# Shaping a minibinder against a YqaJ domain

A phenylalanine on one helix of our target is touched by both helices and a strand of the starting binder, making it a natural landmark. The target is a YqaJ viral recombinase domain-containing protein from Rotaria, possibly just one domain of it, and the binder is a 94-residue miniprotein. All structures and outcomes here are computed, and none is a laboratory measurement.

Target sequence: MIFYSHSSLDGVCSTTYPCGLVVDPTTPYICCSPDAVIMEKANNIISYGILECKCVFSEPGAIWDDLIHGREHFCLERYSGRLRLRPGHPYYYQLIALMGILDLPWVDICIMKNEEIYIERLINDENVWFTVKEKLTNFFFKFFLPEIIKSD

Starting binder: GLTIKDILSMADLVAIEDDNTAFLFIIQEPSEELLKKMTEVFVEAFSEQLGKNAKVEVDDSDPDFIIITFRYIDEDGNEKELKIKIEKDYPHPR

Folding the sequences together gives this model.
């Protein structure tokens, strides 16, 4: 697997590596495909994390608050006056799974609409990943495995 | 034709809200035609699996997900729901 690097500006350097499909070795039916792995260097400290980008539908000229108030299940919310990814939104759990499968400490989610980008860093939570993995395993064996066996 | 196995090879699968809801996050931006085909595959496969009395509803009105809901009666006689939510990844803004 070949990864590409890219440096950025002053005080913080980051390099992104495109990433293909990654399979969890102990549960091969669980896999992920993050948009990239990030190497971040600040003050001579190197850290690795994940980049995941999501494009959302937005009417021209709409601001984030228009989407937040106009869509019941929009991924962002206002919390204490600031934007954040809604705790419990499906994107949050996808990001937990990405970090759990890759065993990386953080992910930057980049939410894009028309002219704007919102970026938030989320920190890995192994307890949440354990729950997500358990639910996925139960769901897979109950509903998906029978269908896969039929296709043989 | 397209199978459940094929779909799982092109998507990240996550189960969250309860034991009967799964989210699929497609690895590549799926065309509208591919999303429709995947929906049809899920409808056919799980309608057969859950029994002839299962009822299916497809909700494509949400801008972020296609939501497929199956309402069925389990082996104990309890009403249950199975949900499959497929991400609609939107192309980059201009």
């Amino acid at each position: 697997m070949i990864f590409y690097s890219h440096s950025s500006l002053d005080g913080v350097c980051s390099t992104t590596y495109p990433c293909g499909l990654v399979v969890d070795p102990t549960t091969p039916y669980i896999c992920c495909s993050p948009d990239a792995v990030i190497m971040e260097k600040a003050n001579n400290i190197i850290s690795y994390g994940i980049l995941e980008c999501k494009c959302v539908f937005s009417e021209p000229g709409a601001i984030w608050d228009d989407l937040i108030h106009g869509r019941e299940h929009f991924c962002l919310e206002r919390y204490s006056g600031r934007l954040r990814l809604r705790p419990g939104h499906p994107y949050y759990y996808q990001l937990i799974a990405l970090m759990g499968i890759l065993d990386l400490p953080w992910v930057d989610i980049c939410i894009m609409k028309n002219e704007e980008i919102y970026i938030e860093r989320l920190i890995n939570d192994e307890n949440v990943w354990f729950t997500v993995k358990e639910k996925l395993t139960n769901f897979f064996f109950k509903f998906f495995l029978p269908e896969i066996i039929k296709s043989d | 034709g397209l199978t459940i196995k094929d779909i799982l090879s092109m998507a990240d699968l996550v189960a969250i809200e309860d034991d009967n809801t799964a989210f699929l996050f497609i690895i590549q931006e799926p065309s509208e035609e591919l999303l429709k085909k995947m929906t049809e595959v899920f409808v056919e496969a799980f309608s057969e699996q859950l029994g002839k009395n299962a009822k299916v509803e497809v909700d494509d009105s949400d801008p972020d997900f296609i939501i497929i809901t199956f309402r069925y009666i389990d082996e104990d006689g309890n009403e249950k729901e199975l949900k499959i939510k497929i991400e609609k990844d939107y192309p980059h803004p201009r």

Our landmark is the target's F144, which lies in a helical stretch with K135, L136, F139, F143, E147 and I148. The binder also covers a second target helix bearing P90, Y91, Y93 and Q94, and reaches the loop around C32. Each trial changes the binder and compares the result with the best design so far.

## Trial 1: L8I

The binder's L8, in its first helix, packs against the target's F144 and I148. The predicted effect of L8I on binding is negligible. Isoleucine keeps both partners, and a salt bridge appears elsewhere between binder E48 and target K150. These equally sized hydrophobic side chains seem interchangeable here, and we keep the starting design.

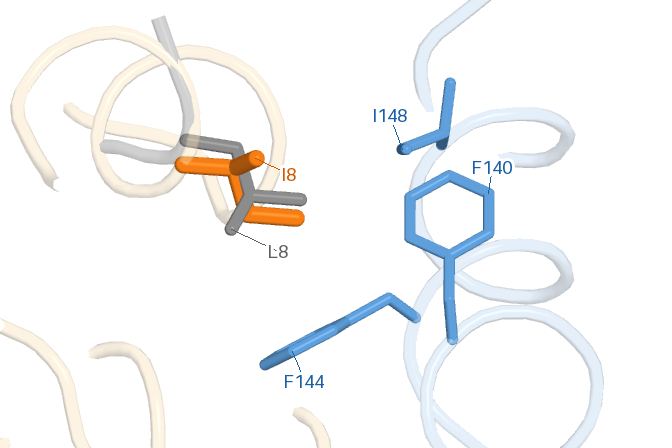
Close-up of L8I near the target's F140, F144 and I148, with the old side chain in gray, the new one in orange and target residues in blue. Throughout, dashed lines are the polar contacts of just the one model drawn; the text counts only contacts that most of the models share.

## Trial 2: A45S

A45, in the binder's second helix, rests against the target's E147. Given A45S, the binder is expected to bind much as before. Serine touches the same glutamate, but its hydroxyl finds no hydrogen bond to the target, which may be why it adds nothing. Alanine stays.

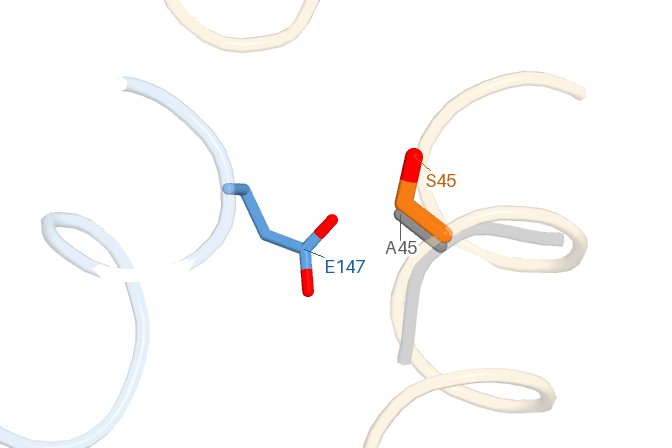
Close-up of A45S beside the target's E147.

## Trial 3: K85W

K85, on the binder's fifth strand, has no steady contact with the target. With K85W, predicted binding improves. Tryptophan packs against the target's H73 and P90, and the binder's D62 and I67 now meet H73 too. A broad aromatic ring suits histidine and proline rings, so it probably turns an idle position into useful buried surface. We carry K85W forward.

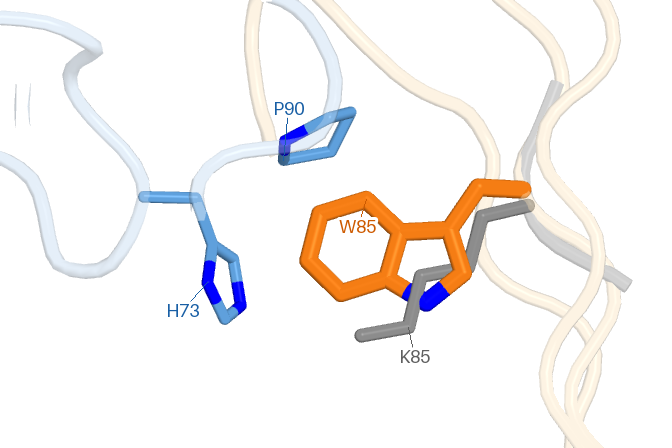
Close-up of K85W with the target's H73 and P90.

## Trial 4: A11V+N20W

The binder's A11, on the first strand, makes no steady target contact, while N20, in a loop, leans on the target's F143. The modelled grip of the A11V+N20W variant loosens. Neither new side chain holds a steady contact, and binder L13 and V14 lose target F144 and Y93, respectively, although new contacts form elsewhere. The added bulk may unsettle the first strand, but we cannot tell which change is responsible. Both are dropped.

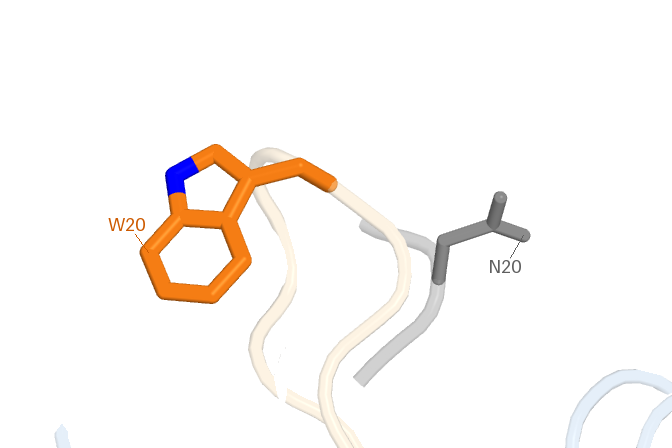
Close-up of N20W, with the old binder laid onto the new pose and no target residue near enough to draw.

## Trial 5: I4K

I4, in the binder's first helix, packs against the target's F144 and E147. With I4K, the binder is predicted to rank below the best design so far. Lysine leaves both partners and only grazes target S151, while binder D12 loses its hold on target C32 and S33. No salt bridge forms with E147. The likely cost is the loss of a compact hydrophobic cover for F144, and isoleucine stays.

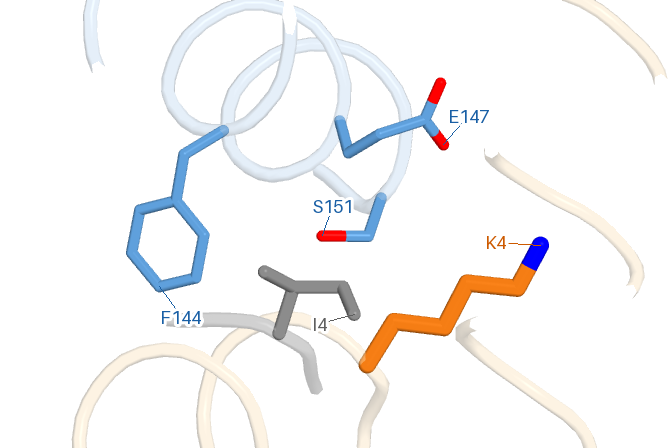
Close-up of I4K with the target's F144, E147 and S151.

## Trial 6: L13Y

L13, on the binder's first strand, sits against the target's L136 and F144. The computed effect of L13Y is neutral. Tyrosine keeps both contacts and adds a hydrogen bond to the backbone of target Y29, but binder N20 and A22 lose target F143 and F139, respectively. Gains and losses plausibly cancel, and we retain leucine.

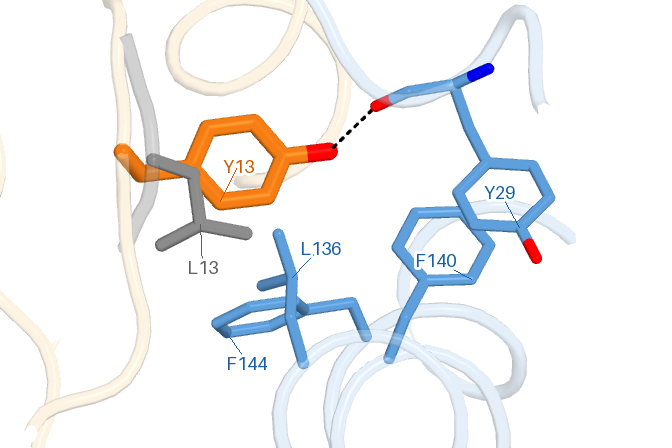
Close-up of L13Y among the target's Y29, L136, F140 and F144.

## Trial 7: L8I+D12Q

The binder's L8 touches target F144 and I148, while D12, on the first strand, packs on target C32 and hydrogen-bonds to the backbone of S33. Given L8I+D12Q, the binder is expected to bind better. I8 now also reaches target F140. Q12 gives up the S33 bond but packs against C31, C32 and Q94, and hydrogen-bonds to both the backbone and side chain of Q94.

Glutamine is longer than aspartate, uncharged, and able to donate as well as accept hydrogen bonds, which may suit this partly polar spot. Since L8I alone made no difference in trial 1, D12Q is the likelier source of the gain, though it is never tested alone. Both changes go forward.

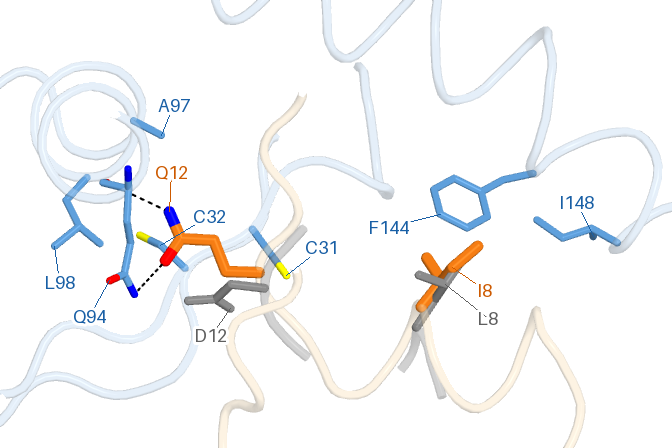
Close-up of L8I+D12Q with the target's C31, C32, Q94, A97, L98, F144 and I148.

## Trial 8: K5R+E17D

K5, in the binder's first helix, packs on target I148 and forms a salt bridge with D152. The binder's loop residue E17 touches target K135 and hydrogen-bonds to N138. Under K5R+E17D, predicted binding is essentially unaffected. R5 keeps the lysine's partners and adds a hydrogen bond to the I148 backbone, while D17 trades the N138 bond for a salt bridge with K135. Both changes preserve charge, and probably just exchange similar polar interactions. Neither is kept.

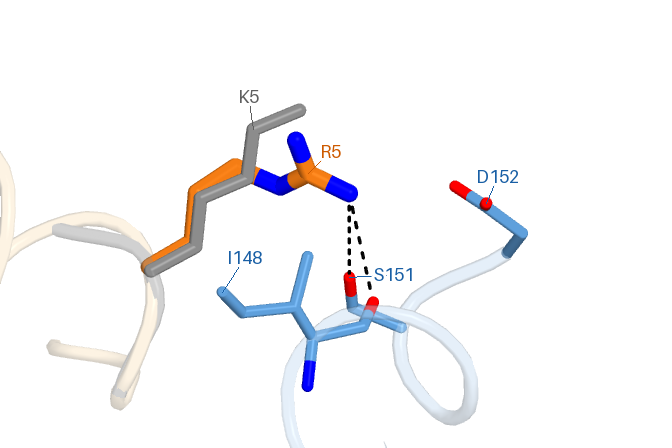
Close-up of K5R with the target's I148, S151 and D152.

## Trial 9: I16D

I16, in the loop after the binder's first strand, packs against the target's Y93. The modelled grip of the I16D variant loosens sharply. Aspartate still touches Y93 and even gains a salt bridge and a backbone hydrogen bond with target K135. Nearby contacts shift, however, and binder Q12 loses its bond to the backbone of target Q94.

The contacts alone do not explain so large a drop. One possibility is that stripping water from a carboxylate beside an aromatic ring costs more than the salt bridge repays. Isoleucine stays.

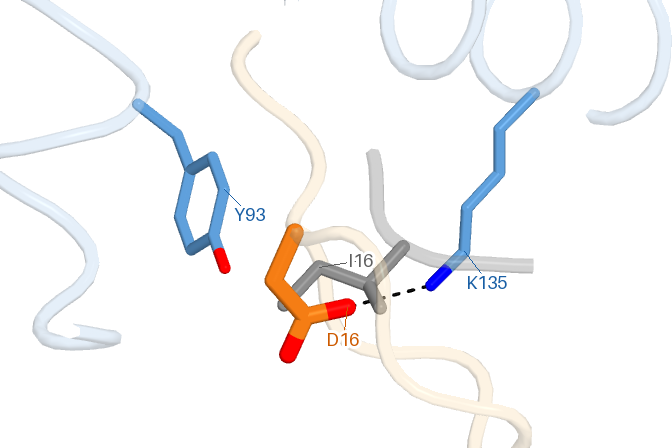
Close-up of I16D with the target's Y93 and K135.

## Trial 10: I27L

The binder's loop residue I27 touches the target's L21 and S33. With I27L, the binder is predicted to rank alongside the best design so far. Leucine keeps L21 and exchanges S33 for C32, suggesting that either shape covers this patch about equally well. We keep I27.

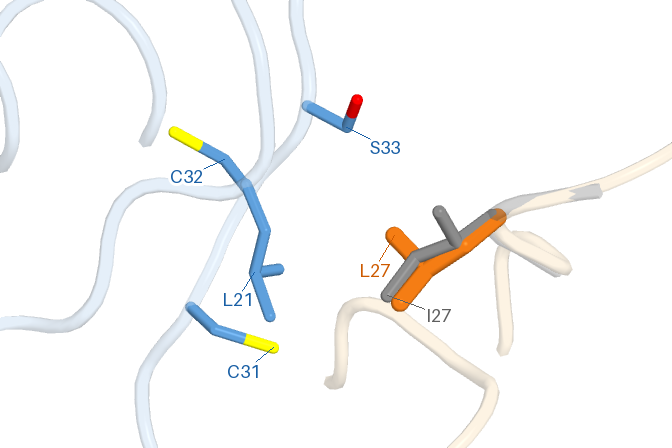
Close-up of I27L near the target's L21, C31, C32 and S33.

## Trial 11: V14W+T21M

V14, on the binder's first strand, packs on target Y93, and T21, on the second, only brushes target F139. The predicted effect of V14W+T21M is unfavorable. M21 reaches target F143, and W14 leaves Y93 to spread over C31, C32, Q94, A97, L98 and I101. Meanwhile, binder Q12 loses C31 and its hydrogen bonds to Q94.

Tryptophan seems to intrude on space that glutamine was using, so broader contact need not mean a better fit. The methionine may share the blame, and both changes are dropped.

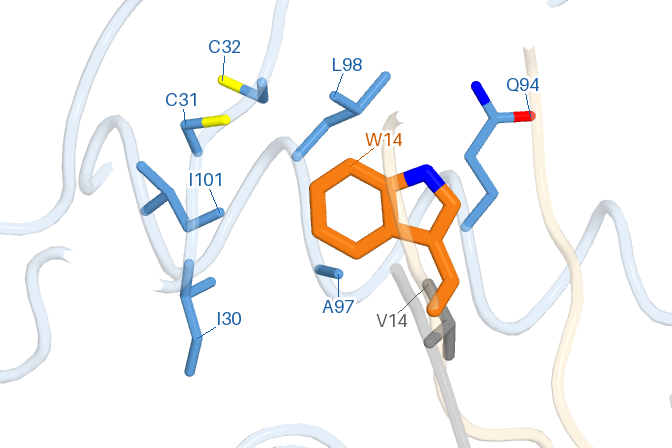
Close-up of V14W among the target's I30, C31, C32, Q94, A97, L98 and I101.

## Trial 12: L13I

We return to the binder's L13, which lies against target L136 and F144. Given L13I, the binder is expected to bind no differently. Isoleucine keeps the same partners. Together with trial 6, this suggests that the position accepts several shapes, provided they offer hydrophobic surface. Leucine remains.

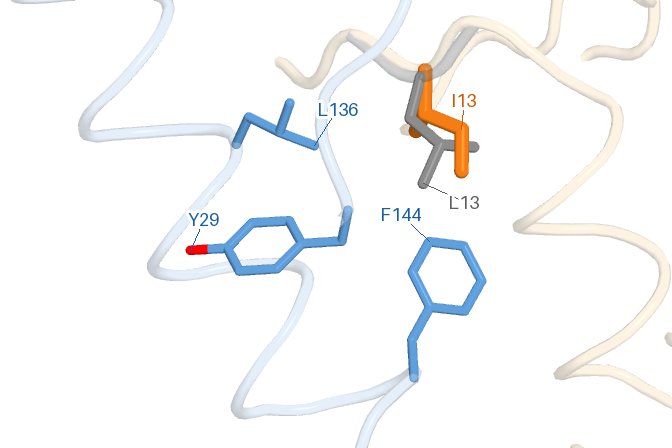
Close-up of L13I with the target's Y29, L136 and F144.

## Trial 13: I4V

The binder's I4 again starts out against target F144 and E147. With I4V, computed binding holds steady. Valine preserves both contacts, though binder I84 loses target F139. Set beside the lysine of trial 5, this suggests that nonpolar character matters more here than exact size. We keep isoleucine.

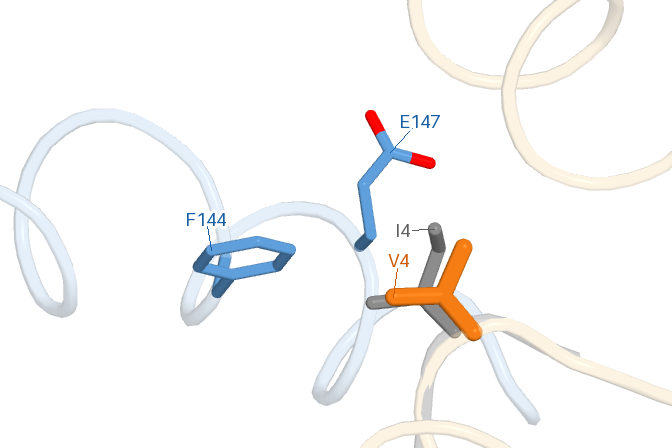
Close-up of I4V beside the target's F144 and E147.

## Trial 14: H92V

H92, in the binder's tail, packs against the target's I2, C55 and M112 and hydrogen-bonds to D35. The modelled grip of the H92V variant neither tightens nor loosens. Valine retains only C55. The lost contacts apparently count for little, perhaps because a chain end is mobile. Histidine stays.

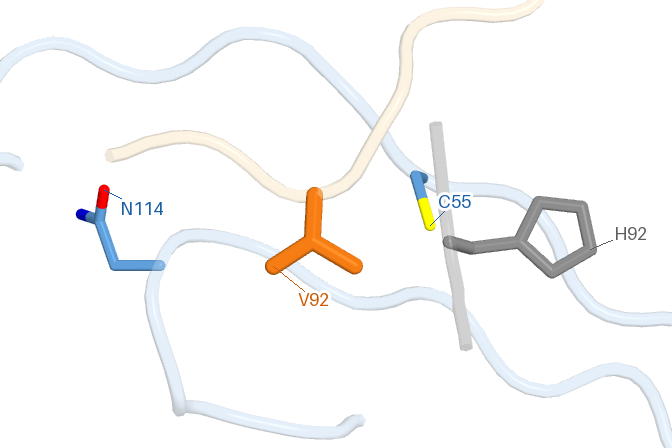
Close-up of H92V near the target's C55 and N114, with the old binder laid onto the new pose.

## Trial 15: A22L

A22, on the binder's second strand, touches the target's F139. With A22L, the binder is predicted to rank above the best design so far. Leucine keeps F139 and extends to F144, probably filling hydrophobic space that a methyl group leaves empty. Nearby contacts rearrange: binder E17 gains a hydrogen bond to target Y93, while Q12 loses its bond to the Q94 backbone. We carry A22L forward.

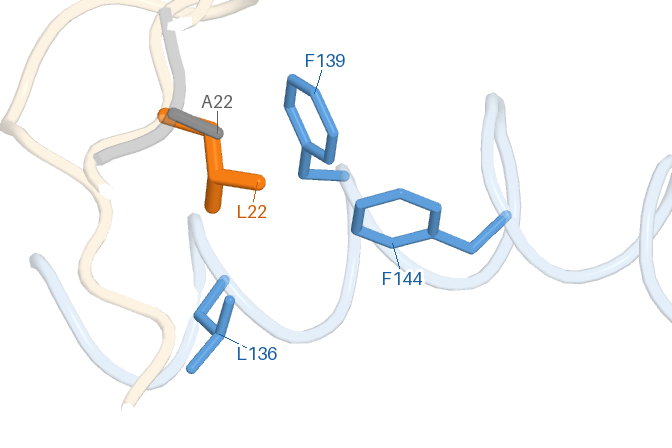
Close-up of A22L with the target's L136, F139 and F144.

## Trial 16: F42M

F42, in the binder's second helix, packs against the target's F144. The predicted effect of F42M is negligible, even though methionine makes no steady target contact. Other binder residues, including I4, I8, L13, L22 and F46, may already cover F144 well enough. Phenylalanine stays.

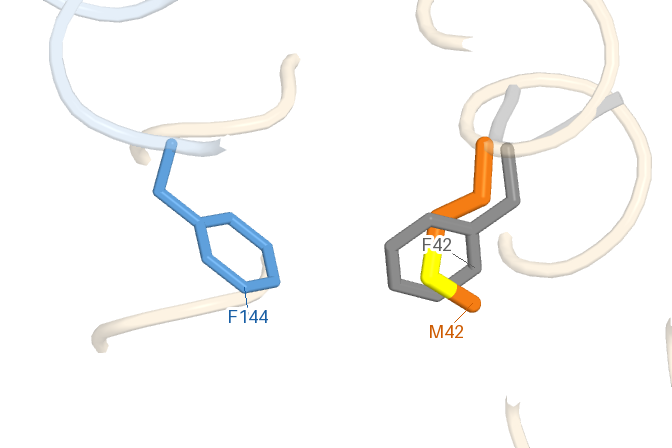
Close-up of F42M near the target's F144.

## What this target wants

The best design overall carries L8I+D12Q+A22L+K85W. It is predicted to bind far better than the starting design, with a confidently modelled interface.

Final binder: GLTIKDIISMAQLVAIEDDNTLFLFIIQEPSEELLKKMTEVFVEAFSEQLGKNAKVEVDDSDPDFIIITFRYIDEDGNEKELKIWIEKDYPHPR

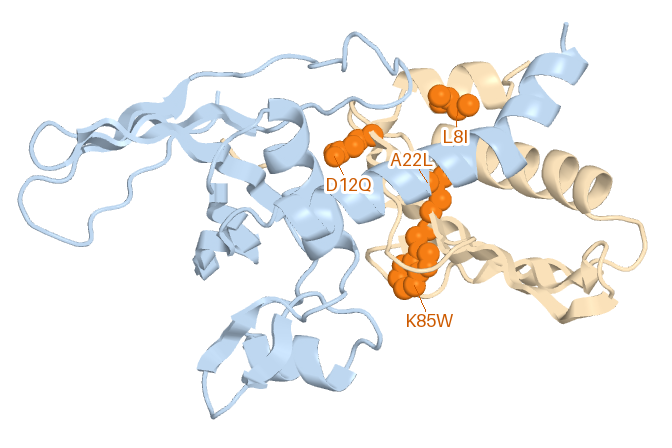
The final complex, with the target in pale blue, the binder in pale orange and the side chains that differ from the start as orange spheres.

The predictions favor hydrophobic cover over the target's L136, F139, F143 and F144. Binder position 22 does better with leucine than alanine. Position 4 accepts isoleucine or valine, position 8 leucine or isoleucine, and position 13 either of those or tyrosine.

Around the target's P90 helix, they favor a large aromatic at binder position 85, against H73 and P90, and hydrophobic I16 against Y93. Glutamine at 12, tested only with I8, appears to suit Q94 and C32. The binder's F25, F46, Q49, F65 and E87 also sit in the interface, but their importance is untested. Positions 27, 42, 45 and 92 tolerate the replacements tried.

The predictions argue against lysine at 4 and especially aspartate at 16, where a charge replaces hydrophobic packing. Less certainly, because the changes came in pairs, they discourage added bulk at 11 and 20 or at 14 and 21. Overall, they favor filling unused space beside the target's rings while leaving room for the binder residues already in contact.